The starting design is a 66-residue helical minibinder that lays its first helix across the strands and loops of its target, a DUF3558 domain-containing protein from Actinophytocola.

Target: MTRAVTKVALFLGAAGLTVLTACGGESTAGEPAATDPPASTSAEAGSPPSSEDESGDYSLSDLCGLLTAEEAEDMGAAAPGRPGNSISDGHPICTWSNETSLVVRLQEGRDLATVRPSDDVTVTETTVAGVPAIKVRTASINACEIAVETASDNLVGASAAPLSAGEGKYDPCVVADEFAAIVVPRVKDL

Starting design: NEEEEYEDEILFYEIITDAIFFVAFGATPEEKEKAYEKYKKVFDEIGSESKFLLKARKLIDKIFKN

The two are predicted to dock like this:
Amino acid sequence: MTRAVTKVALFLGAAGLTVLTACGGESTAGEPAATDPPASTSAEAGSPPSSEDESGDYSLSDLCGLLTAEEAEDMGAAAPGRPGNSISDGHPICTWSNETSLVVRLQEGRDLATVRPSDDVTVTETTVAGVPAIKVRTASINACEIAVETASDNLVGASAAPLSAGEGKYDPCVVADEFAAIVVPRVKDL
Amino acid sequence: NEEEEYEDEILFYEIITDAIFFVAFGATPEEKEKAYEKYKKVFDEIGSESKFLLKARKLIDKIFKN
């Protein structure tokens, strides 16, 4: 049973399983000011990660917060996003899917100047929300990705592709343009 | 099985866009060799022979040989 369950567990390891013991008879007075059963809250936050220690200036766990549910649905996908990590180098990603697949990724230490086209990969220089960008079209998988550099030298990529359920309904580069127009203003100062 | 095939399709696009992004943006030959071995290990662990994952294996070989 390692096929689907293992794949999903590796990328969906968010065990937000804090047992909020919301048990408690309803009080007669219902005043929420006595709502501080802080023990439950402390247990949930038992080790807040020191996100401020990241030199990249952005919390890698926050990529799935870059789209609202409405934004994902407008582009043919669905919330919530699924957090994950790159097989190649472990950089964080988030994926929203339904009729399209939308993938955002954040990688340190890369820059746009190293990009190389190939027979299958077309590279175009462009601008998104006033930020220099590269558009990468991969014909064999009908995918389009917009990549930008952030203020702190991180590389952000936003890719889109229609899945079989969305075939004929979406142009991947039109969707990627929309995706990047939403994401880039939210990440460019990182 | 149709739900499993849908999951494999999503995974296919995640894997291939990851590899393309990695190779297109400055991976060194040493980095590419290490990443290629990671992809092959993942494919062996999944063990699925779905059409999407078989296509992914072929594309990964092509991407990393260029």
């Amino acid at each position: 049973m390692t096929r689907a369950v293992t794949k999903v567990a590796l990328f969906l390891g968010a065990a937000g399983l804090t047992v909020l013991t919301a048990c408690g008879g309803e009080s007669t007075a219902g005043e929420p000011a006595a709502t501080d059963p802080p023990a439950s809250t402390s247990a949930e936050a038992g080790s807040p990660p020191s996100s401020e220690d990241e030199s990249g200036d952005y919390s890698l766990s926050d990529l799935c917060g870059l789209l609202t549910a409405e934004e994902a649905e407008d582009m043919g996908a669905a919330a919530p996003g699924r957090p994950g990590n790159s097989i190649s180098d472990g950089h964080p990603i988030c994926t929203w899917s339904n009729e399209t697949s939308l993938v955002v990724r954040l990688q340190e230490g890369r820059d746009l100047a190293t990009v190389r086209p190939s027979d299958d990969v077309t590279v175009t220089e462009t601008t998104v929300a006033g930020v220099p960008a590269i558009k990468v079209r991969t014909a064999s998988i009908n995918a389009c990705e917009i990549a930008v550099e952030t203020a702190s030298d991180n590389l952000v990529g936003a890719s889109a592709a229609p899945l079989s359920a969305g075939e004929g309904k979406y142009d991947p580069c039109v969707v990627a343009d929309e995706f990047a127009a939403i994401v880039v203003p939210r990440v460019k100062d990182l | 099985n149709e739900e499993e095939e849908y999951e494999d399709e999503i995974l296919f696009y995640e894997i291939i866009t990851d590899a393309i992004f990695f190779v297109a943006f400055g991976a060194t030959p040493e980095e590419k060799e290490k990443a290629y071995e990671k992809y092959k290990k993942v494919f062996d662990e999944i063990g699925s022979e779905s059409k999407f994952l078989l296509k992914a294996r072929k594309l990964i070989d092509k991407i990393f040989k260029n």

Every structure and binding outcome here is computed, not measured.

Along that helix, the binder's Glu14 and Asp18 form salt bridges with the target's Arg82 and Arg105. Just beyond it, the binder's Phe25 rests among hydrophobic side chains, while the second helix covers the target's Ile87 and Ser88. Residues numbered above 66 always belong to the target; the rest are the binder's unless stated otherwise.

## Candidate 1

Is Leu11Tyr/Phe21Glu expected to raise or lower affinity?

Prediction: Lower it. Tyr11 finds no lasting partner. Glu21 gains a salt bridge to the target's Arg105, but gives up the ring's contacts with Gln107 and Leu155 and sits near Glu145. Lost packing and charge repulsion may outweigh the bridge. The starting design remains the current lead.

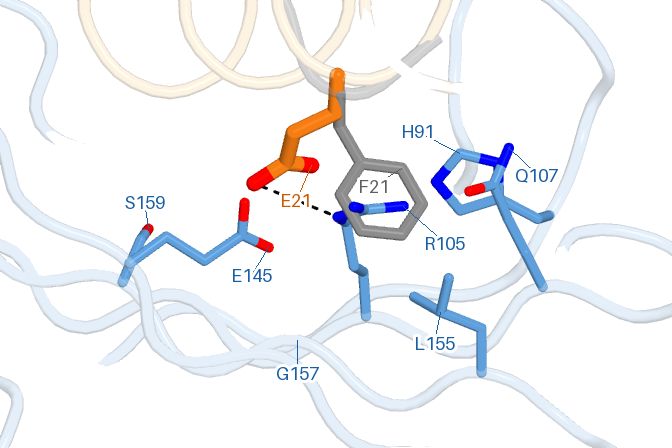
Phe21Glu near the target's Arg105, Glu145 and Leu155, with the old side chain gray, the new one orange and target residues blue. The close-ups each come from a single predicted structure, whose polar contacts are dashed; only those that persist from model to model count as bonds in the text.

## Candidate 2

Would Glu9Gln/Ile10Leu bind any differently from the current lead?

Prediction: Yes, more weakly. Gln9 keeps the hydrogen bonds to the target's Ser164, and Leu10 touches Leu163 as well as Ser97. Although Glu14 loses its packing against Thr95, the contacts offer no clear explanation.

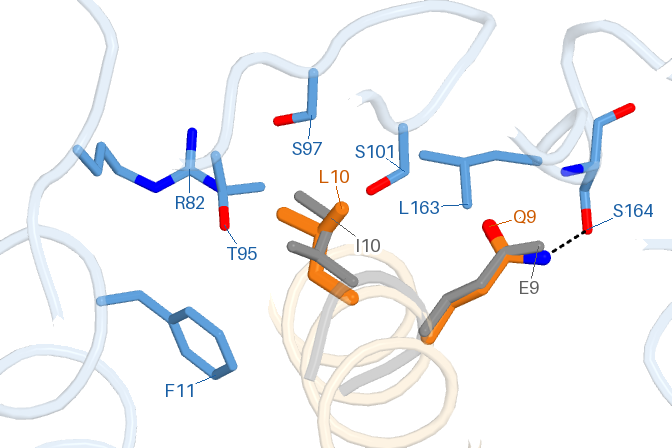
Glu9Gln/Ile10Leu beside the target's Ser97, Leu163 and Ser164.

## Candidate 3

How does Gly26Gln/Ile46Gln stack up against the current lead?

Prediction: Roughly level. Position 26 only grazes the target before and after, while Gln46 gives up a contact with the target's Lys7, which therefore seems dispensable. Neither change is kept.

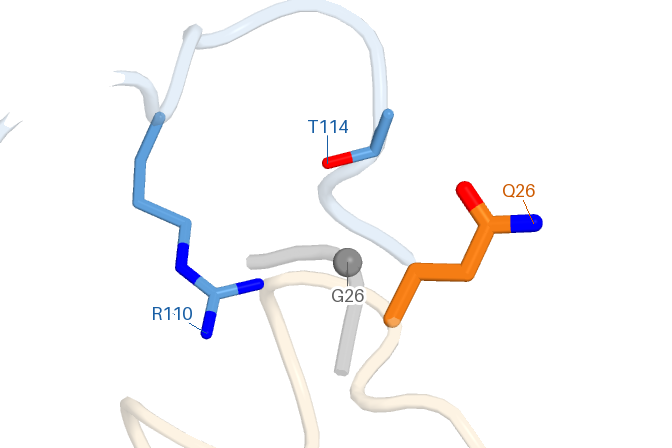
Gly26Gln near the target's Arg110 and Thr114.

## Candidate 4

Can you tell whether Tyr6Phe/Ser48Glu binds more tightly or more loosely than the current lead?

Prediction: Neither; it binds about as well. Without its hydroxyl, residue 6 loses a hydrogen bond to the backbone of the target's Asn98, but the ring lies against Ser97, Asn98 and Leu163, perhaps compensating. Position 48 stays unengaged, and the lead stands.

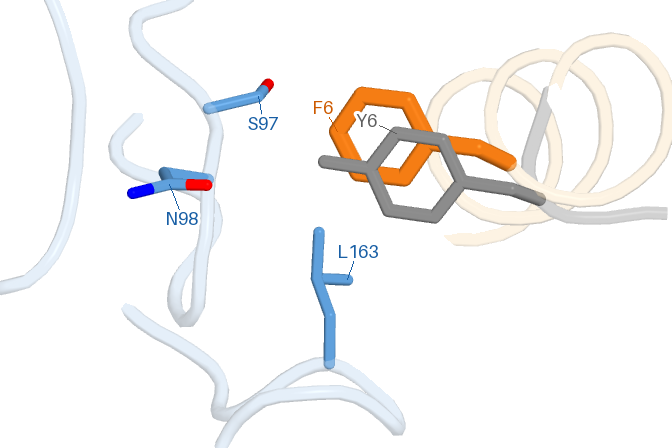
Tyr6Phe with the target's Ser97, Asn98 and Leu163.

## Candidate 5

Should we expect Tyr13Lys/Ala24Ile to enhance or reduce affinity?

Prediction: Enhance it, making this the current lead. Like the tyrosine, Lys13 lies along the target's Ala161 and Leu163, and it adds hydrogen bonds to the backbone of Ile141 and Pro162. Ile24 keeps the backbone hydrogen bond to Arg116 and reaches Val115 and Val136, which alanine does not. An amine suits backbone carbonyls and a branched hydrocarbon suits valines, so either change could be responsible.

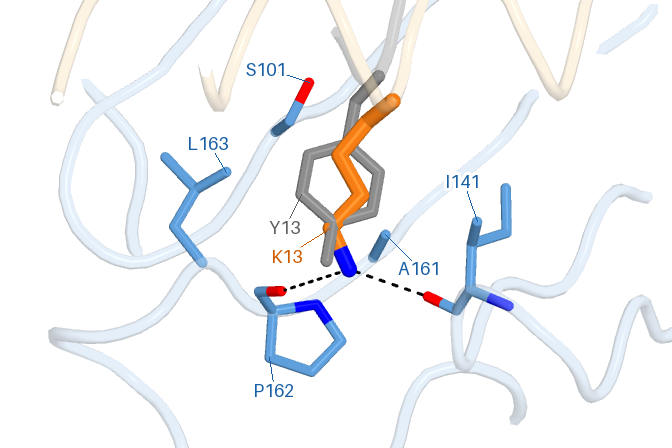
Tyr13Lys among the target's Ile141, Ala161, Pro162 and Leu163.

## Candidate 6

Would Ile16Phe/Phe22Tyr alter how the current lead binds?

Prediction: Yes, it would bind far more weakly. Phe16 adds the target's Thr138 to its contact with Ile141, and Tyr22 gains a hydrogen bond to Ser88, while Leu59 leaves Ser140. The extra bulk may fit poorly, but these contacts do not account for so large a drop.

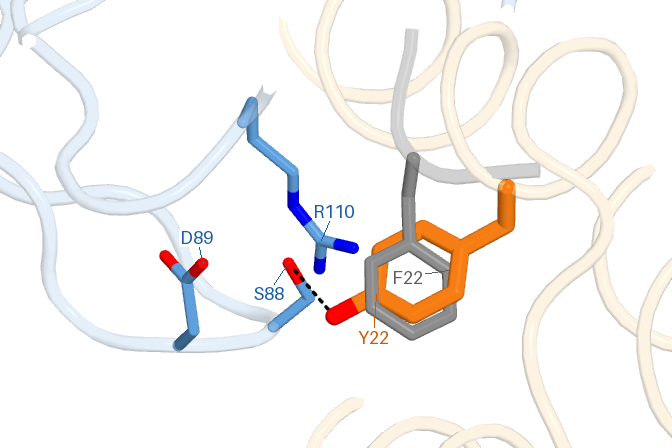
Phe22Tyr near the target's Ser88, Asp89 and Arg110.

## Candidate 7

Where does Phe25Val/Ile46Asp stand against the current lead?

Prediction: About level, so the lead is unchanged. Valine keeps the target's Leu155 and picks up Arg110, but loses the ring's other partners, including Leu112, Val115 and Ile134. Asp46 has no stable contact, and Tyr39 gains a hydrogen bond to Ser88. Why so much lost packing costs so little is unclear.

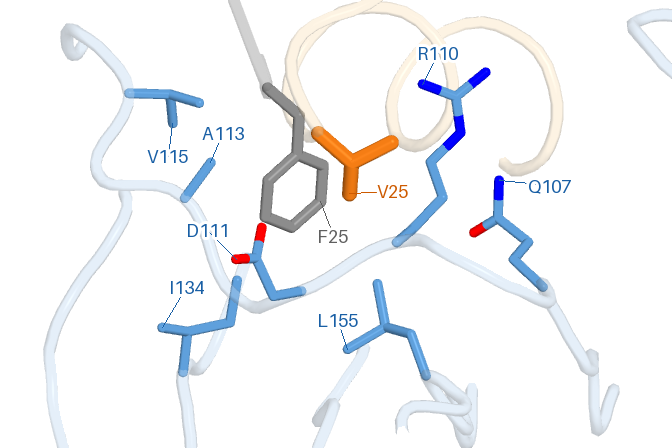
Phe25Val with the target's Arg110, Val115, Ile134 and Leu155.

## Candidate 8

Would you say Ile20Phe/Tyr39Glu binds more tightly or more loosely than the current lead?

Prediction: More loosely. Phe20 reaches the target's Ile141 in addition to Val121 and Thr138, while Phe12 loses Ile141. Glu39 still touches Ile87 but trades packing against Ser88 for a hydrogen bond. One ring may displace a neighbour, and removing the other may leave that target loop less well covered.

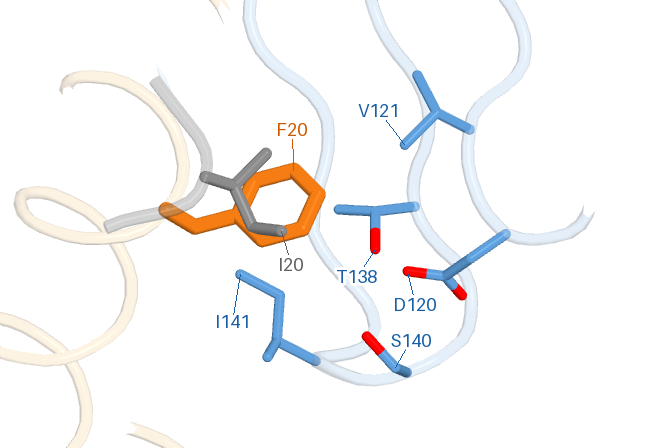
Ile20Phe beside the target's Val121, Thr138 and Ile141.

## Candidate 9

Is Leu11Asp/Lys58Glu expected to strengthen or weaken binding?

Prediction: Strengthen it, and both changes join the current lead. Where Leu11 has no lasting partner, Asp11 forms a salt bridge with the target's Arg82. Glu14 and Asp18 settle against Ile93, though Asp18 loses hydrogen bonds to the backbone of Ile87 and Ser88. The new bridge is a plausible cause, but Glu58, despite making no stable target contact, cannot be ruled out.

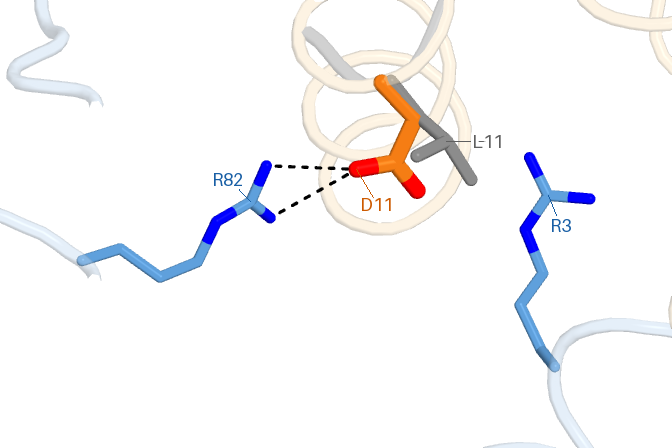
Leu11Asp with the target's Arg3 and Arg82.

## Candidate 10

Would Glu5Asn/Phe25Ile make any difference to the current lead's binding?

Prediction: Yes, it would weaken it. Position 5 is unengaged either way. Ile25 touches the target's Arg110 and Leu155 but loses Leu112, Val115, Ile134 and Ala147. Lost packing is a tempting explanation, yet valine sheds similar contacts in candidate 7 without a net penalty, so side-chain shape or the surrounding changes may matter.

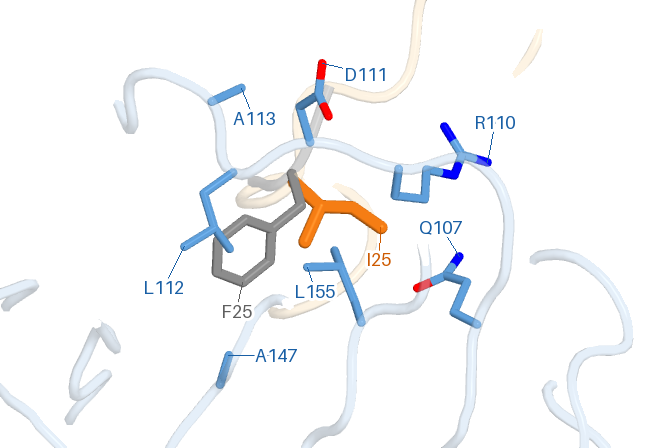
Phe25Ile among the target's Arg110, Leu112, Ala147 and Leu155.

## Candidate 11

How does Gly26Phe/Lys38Tyr compare with the current lead on binding?

Prediction: Far behind it. Phe26 gains packing and a backbone hydrogen bond with the target's Arg110, but Tyr38 loses the lysine's hydrogen bond to the backbone of Ser88. That bond also disappears in candidate 7 at no net cost, so difficulty accommodating the new rings may matter more.

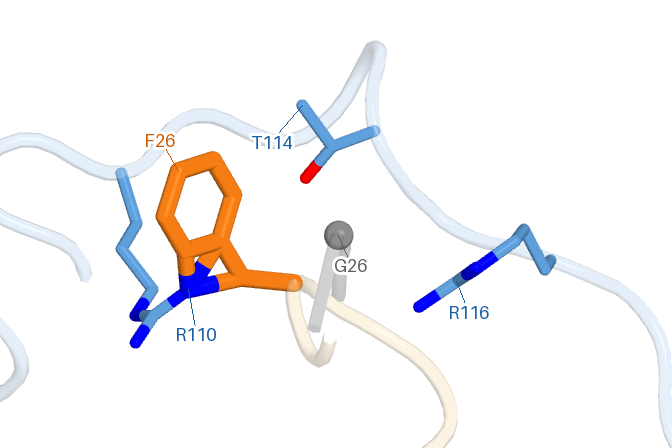
Gly26Phe near the target's Arg110, Thr114 and Arg116.

## Candidate 12

Can you say whether Ile20Gln/Phe21Ser holds the target more tightly or more loosely than the current lead?

Prediction: Neither; it does about as well and is not kept. Gln20 preserves the contact with the target's Val121. Ser21 gives up most of the ring's packing but hydrogen-bonds to Arg105 and Glu145. A neutral hydroxyl can partner both charges, which may offset the loss.

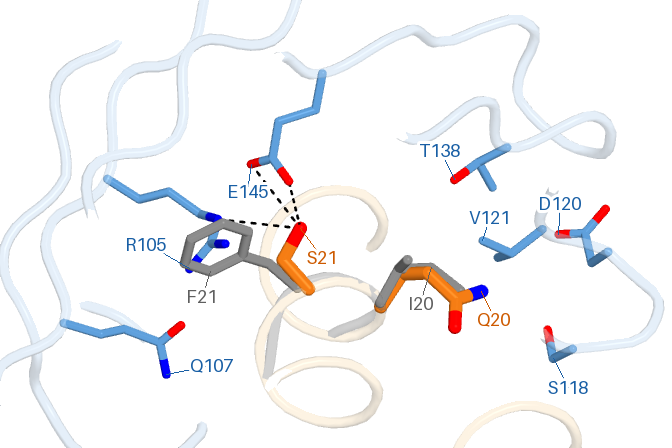
Ile20Gln/Phe21Ser with the target's Arg105, Val121 and Glu145.

## Candidate 13

Do we expect Phe22Tyr/Leu59Asn to increase or decrease affinity?

Prediction: Decrease it. Tyr22 lies against the target's Ser88 and Asp89 just as phenylalanine does, and position 59 remains marginal, so the contacts explain little. Tyr22 also appears in candidate 6, which casts suspicion on its hydroxyl without isolating it.

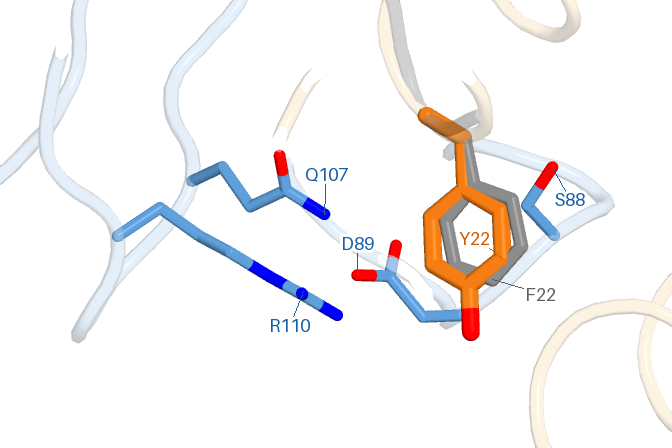
Phe22Tyr beside the target's Ser88, Asp89, Gln107 and Arg110.

## Candidate 14

Would Phe21Asp/Phe25His hold the target any differently from the current lead?

Prediction: Yes, more weakly. Asp21 forms a salt bridge with the target's Arg105 but, like glutamate earlier, sheds packing and puts negative charge near Glu145. His25 keeps Val115 and Leu155 while losing Leu112, Ile134 and Ala147. Repulsion and reduced hydrophobic contact could both contribute.

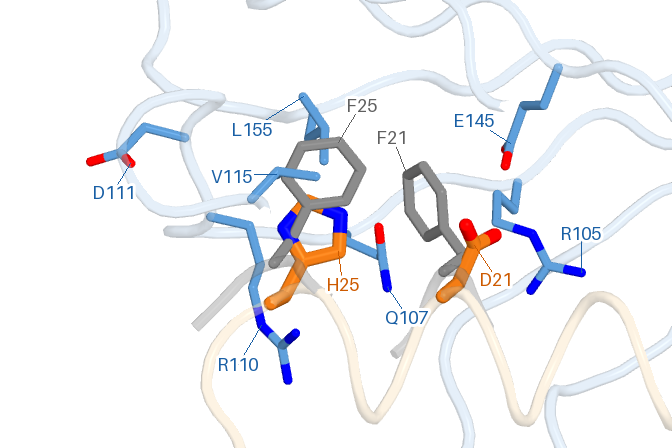
Phe21Asp/Phe25His among the target's Arg105, Val115, Glu145 and Leu155.

## Candidate 15

How does Glu9Lys/Ile20Pro fare against the current lead?

Prediction: It falls far behind. Lys9 loses the glutamate's hydrogen bonds to the target's Ser164 and its contact with Leu163, and nearby Tyr6 lets go of Asn98 and Leu163. Pro20 exchanges Val121 for Thr138 and Ile141. Proline lacks the amide hydrogen that a helix uses, so it may also distort the main binding helix.

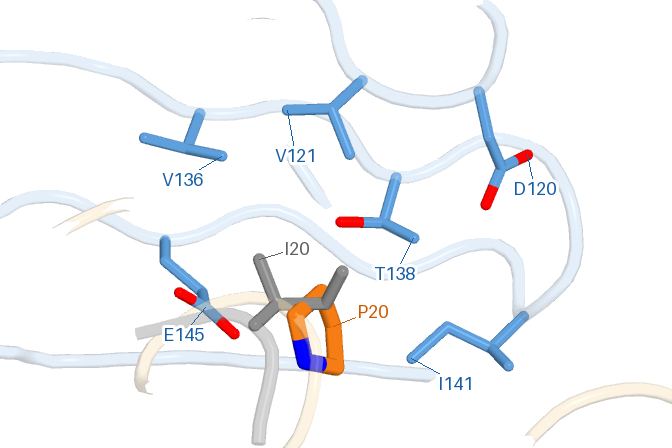
Ile20Pro near the target's Val121, Thr138 and Ile141.

## Candidate 16

Would you judge Ala19Gly/Ile24Phe a tighter or a looser binder than the current lead?

Prediction: Much looser. Phe24 keeps the target's Val115 and reaches Val121, but loses Val136 and the backbone hydrogen bond to Arg116, suggesting that the ring cannot sit where isoleucine does. Position 19 only brushes Ser88 either way, though glycine may destabilize the helix.

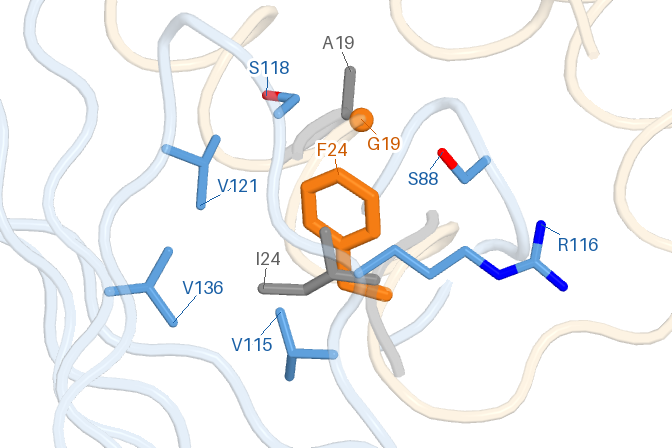
Ala19Gly/Ile24Phe with the target's Ser88, Val115, Arg116, Val121 and Val136.

## Candidate 17

Is Gly26Tyr/Val42Ile expected to enhance or reduce affinity?

Prediction: Reduce it sharply. Tyr26 hardly engages the target, and Ile42 touches Ile87 as valine does, while Phe21 loses Leu155. The direct contacts say little. Together with candidate 11, this hints that the binder's loop accommodates a ring at 26 poorly, although it tolerates glutamine.

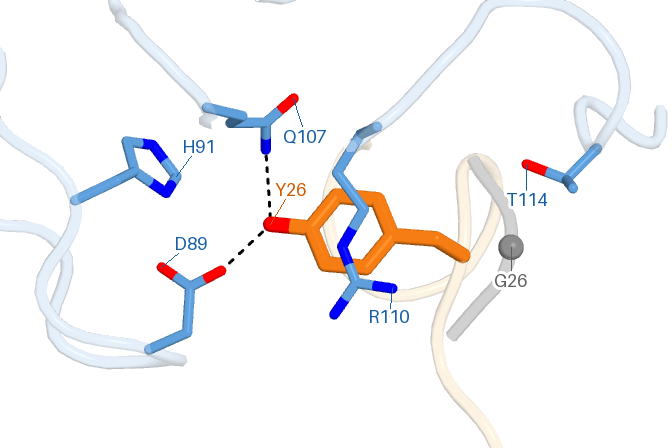
Gly26Tyr beside the target's Asp89, Arg110 and Thr114.

## Candidate 18

Would Glu4Leu/Ile24Trp bind any differently from the current lead?

Prediction: Yes, far more weakly. Position 4 has little contact to lose. Trp24 spreads over the target's Val115, Arg116, Ser118 and Val121 but, like Phe24, forfeits Val136 and the backbone hydrogen bond to Arg116. Asp11 also loses its bridge to Arg82, so the large ring may be shifting the helix.

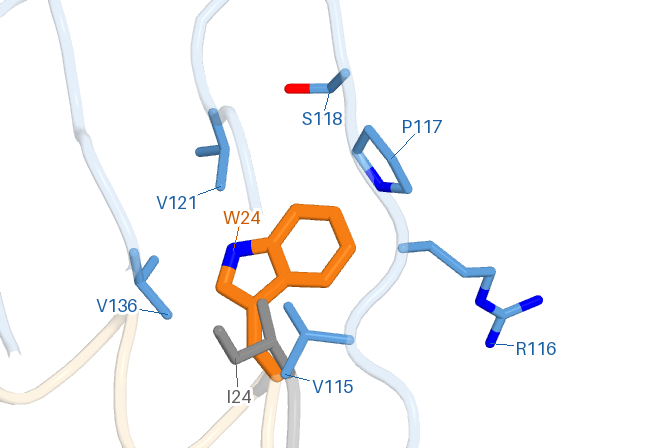
Ile24Trp among the target's Val115, Arg116, Ser118, Val121 and Val136.

## The final design

The best design overall carries Leu11Asp/Tyr13Lys/Ala24Ile/Lys58Glu, from candidates 5 and 9, and is predicted to bind far better than the start, with a confidently modelled interface.

Final sequence: NEEEEYEDEIDFKEIITDAIFFVIFGATPEEKEKAYEKYKKVFDEIGSESKFLLKARELIDKIFKN

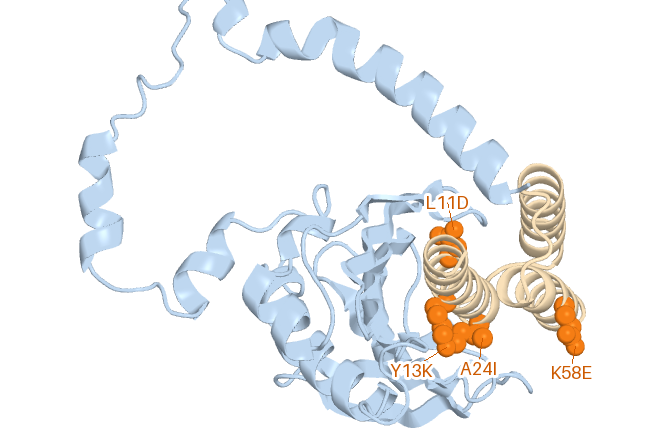
The whole final complex, with the target pale blue, the binder pale orange and side chains that differ from the start as orange spheres.

So what does this target want? The predictions favor a helix with acidic residues at 11, 14 and 18 facing the target's Arg82 and Arg105, glutamate at 9 to meet Ser164, and lysine at 13 to reach the target's backbone. At 24 they favor isoleucine, which touches Val115 and Val136 while preserving the backbone hydrogen bond to Arg116. Phenylalanines at 21 and 25 supply broad packing, though candidates with Ser21 or Val25 hold level. Phe22, Lys38, Tyr39 and Val42 cover the target's loop around Ser88.

The predictions argue against acids at 21, aromatic rings at 24 or 26, tyrosine at 22, lysine at 9, and proline or glycine within the first helix. Because the changes come in pairs, each preference is an inference, firmest where different candidates repeat the pattern.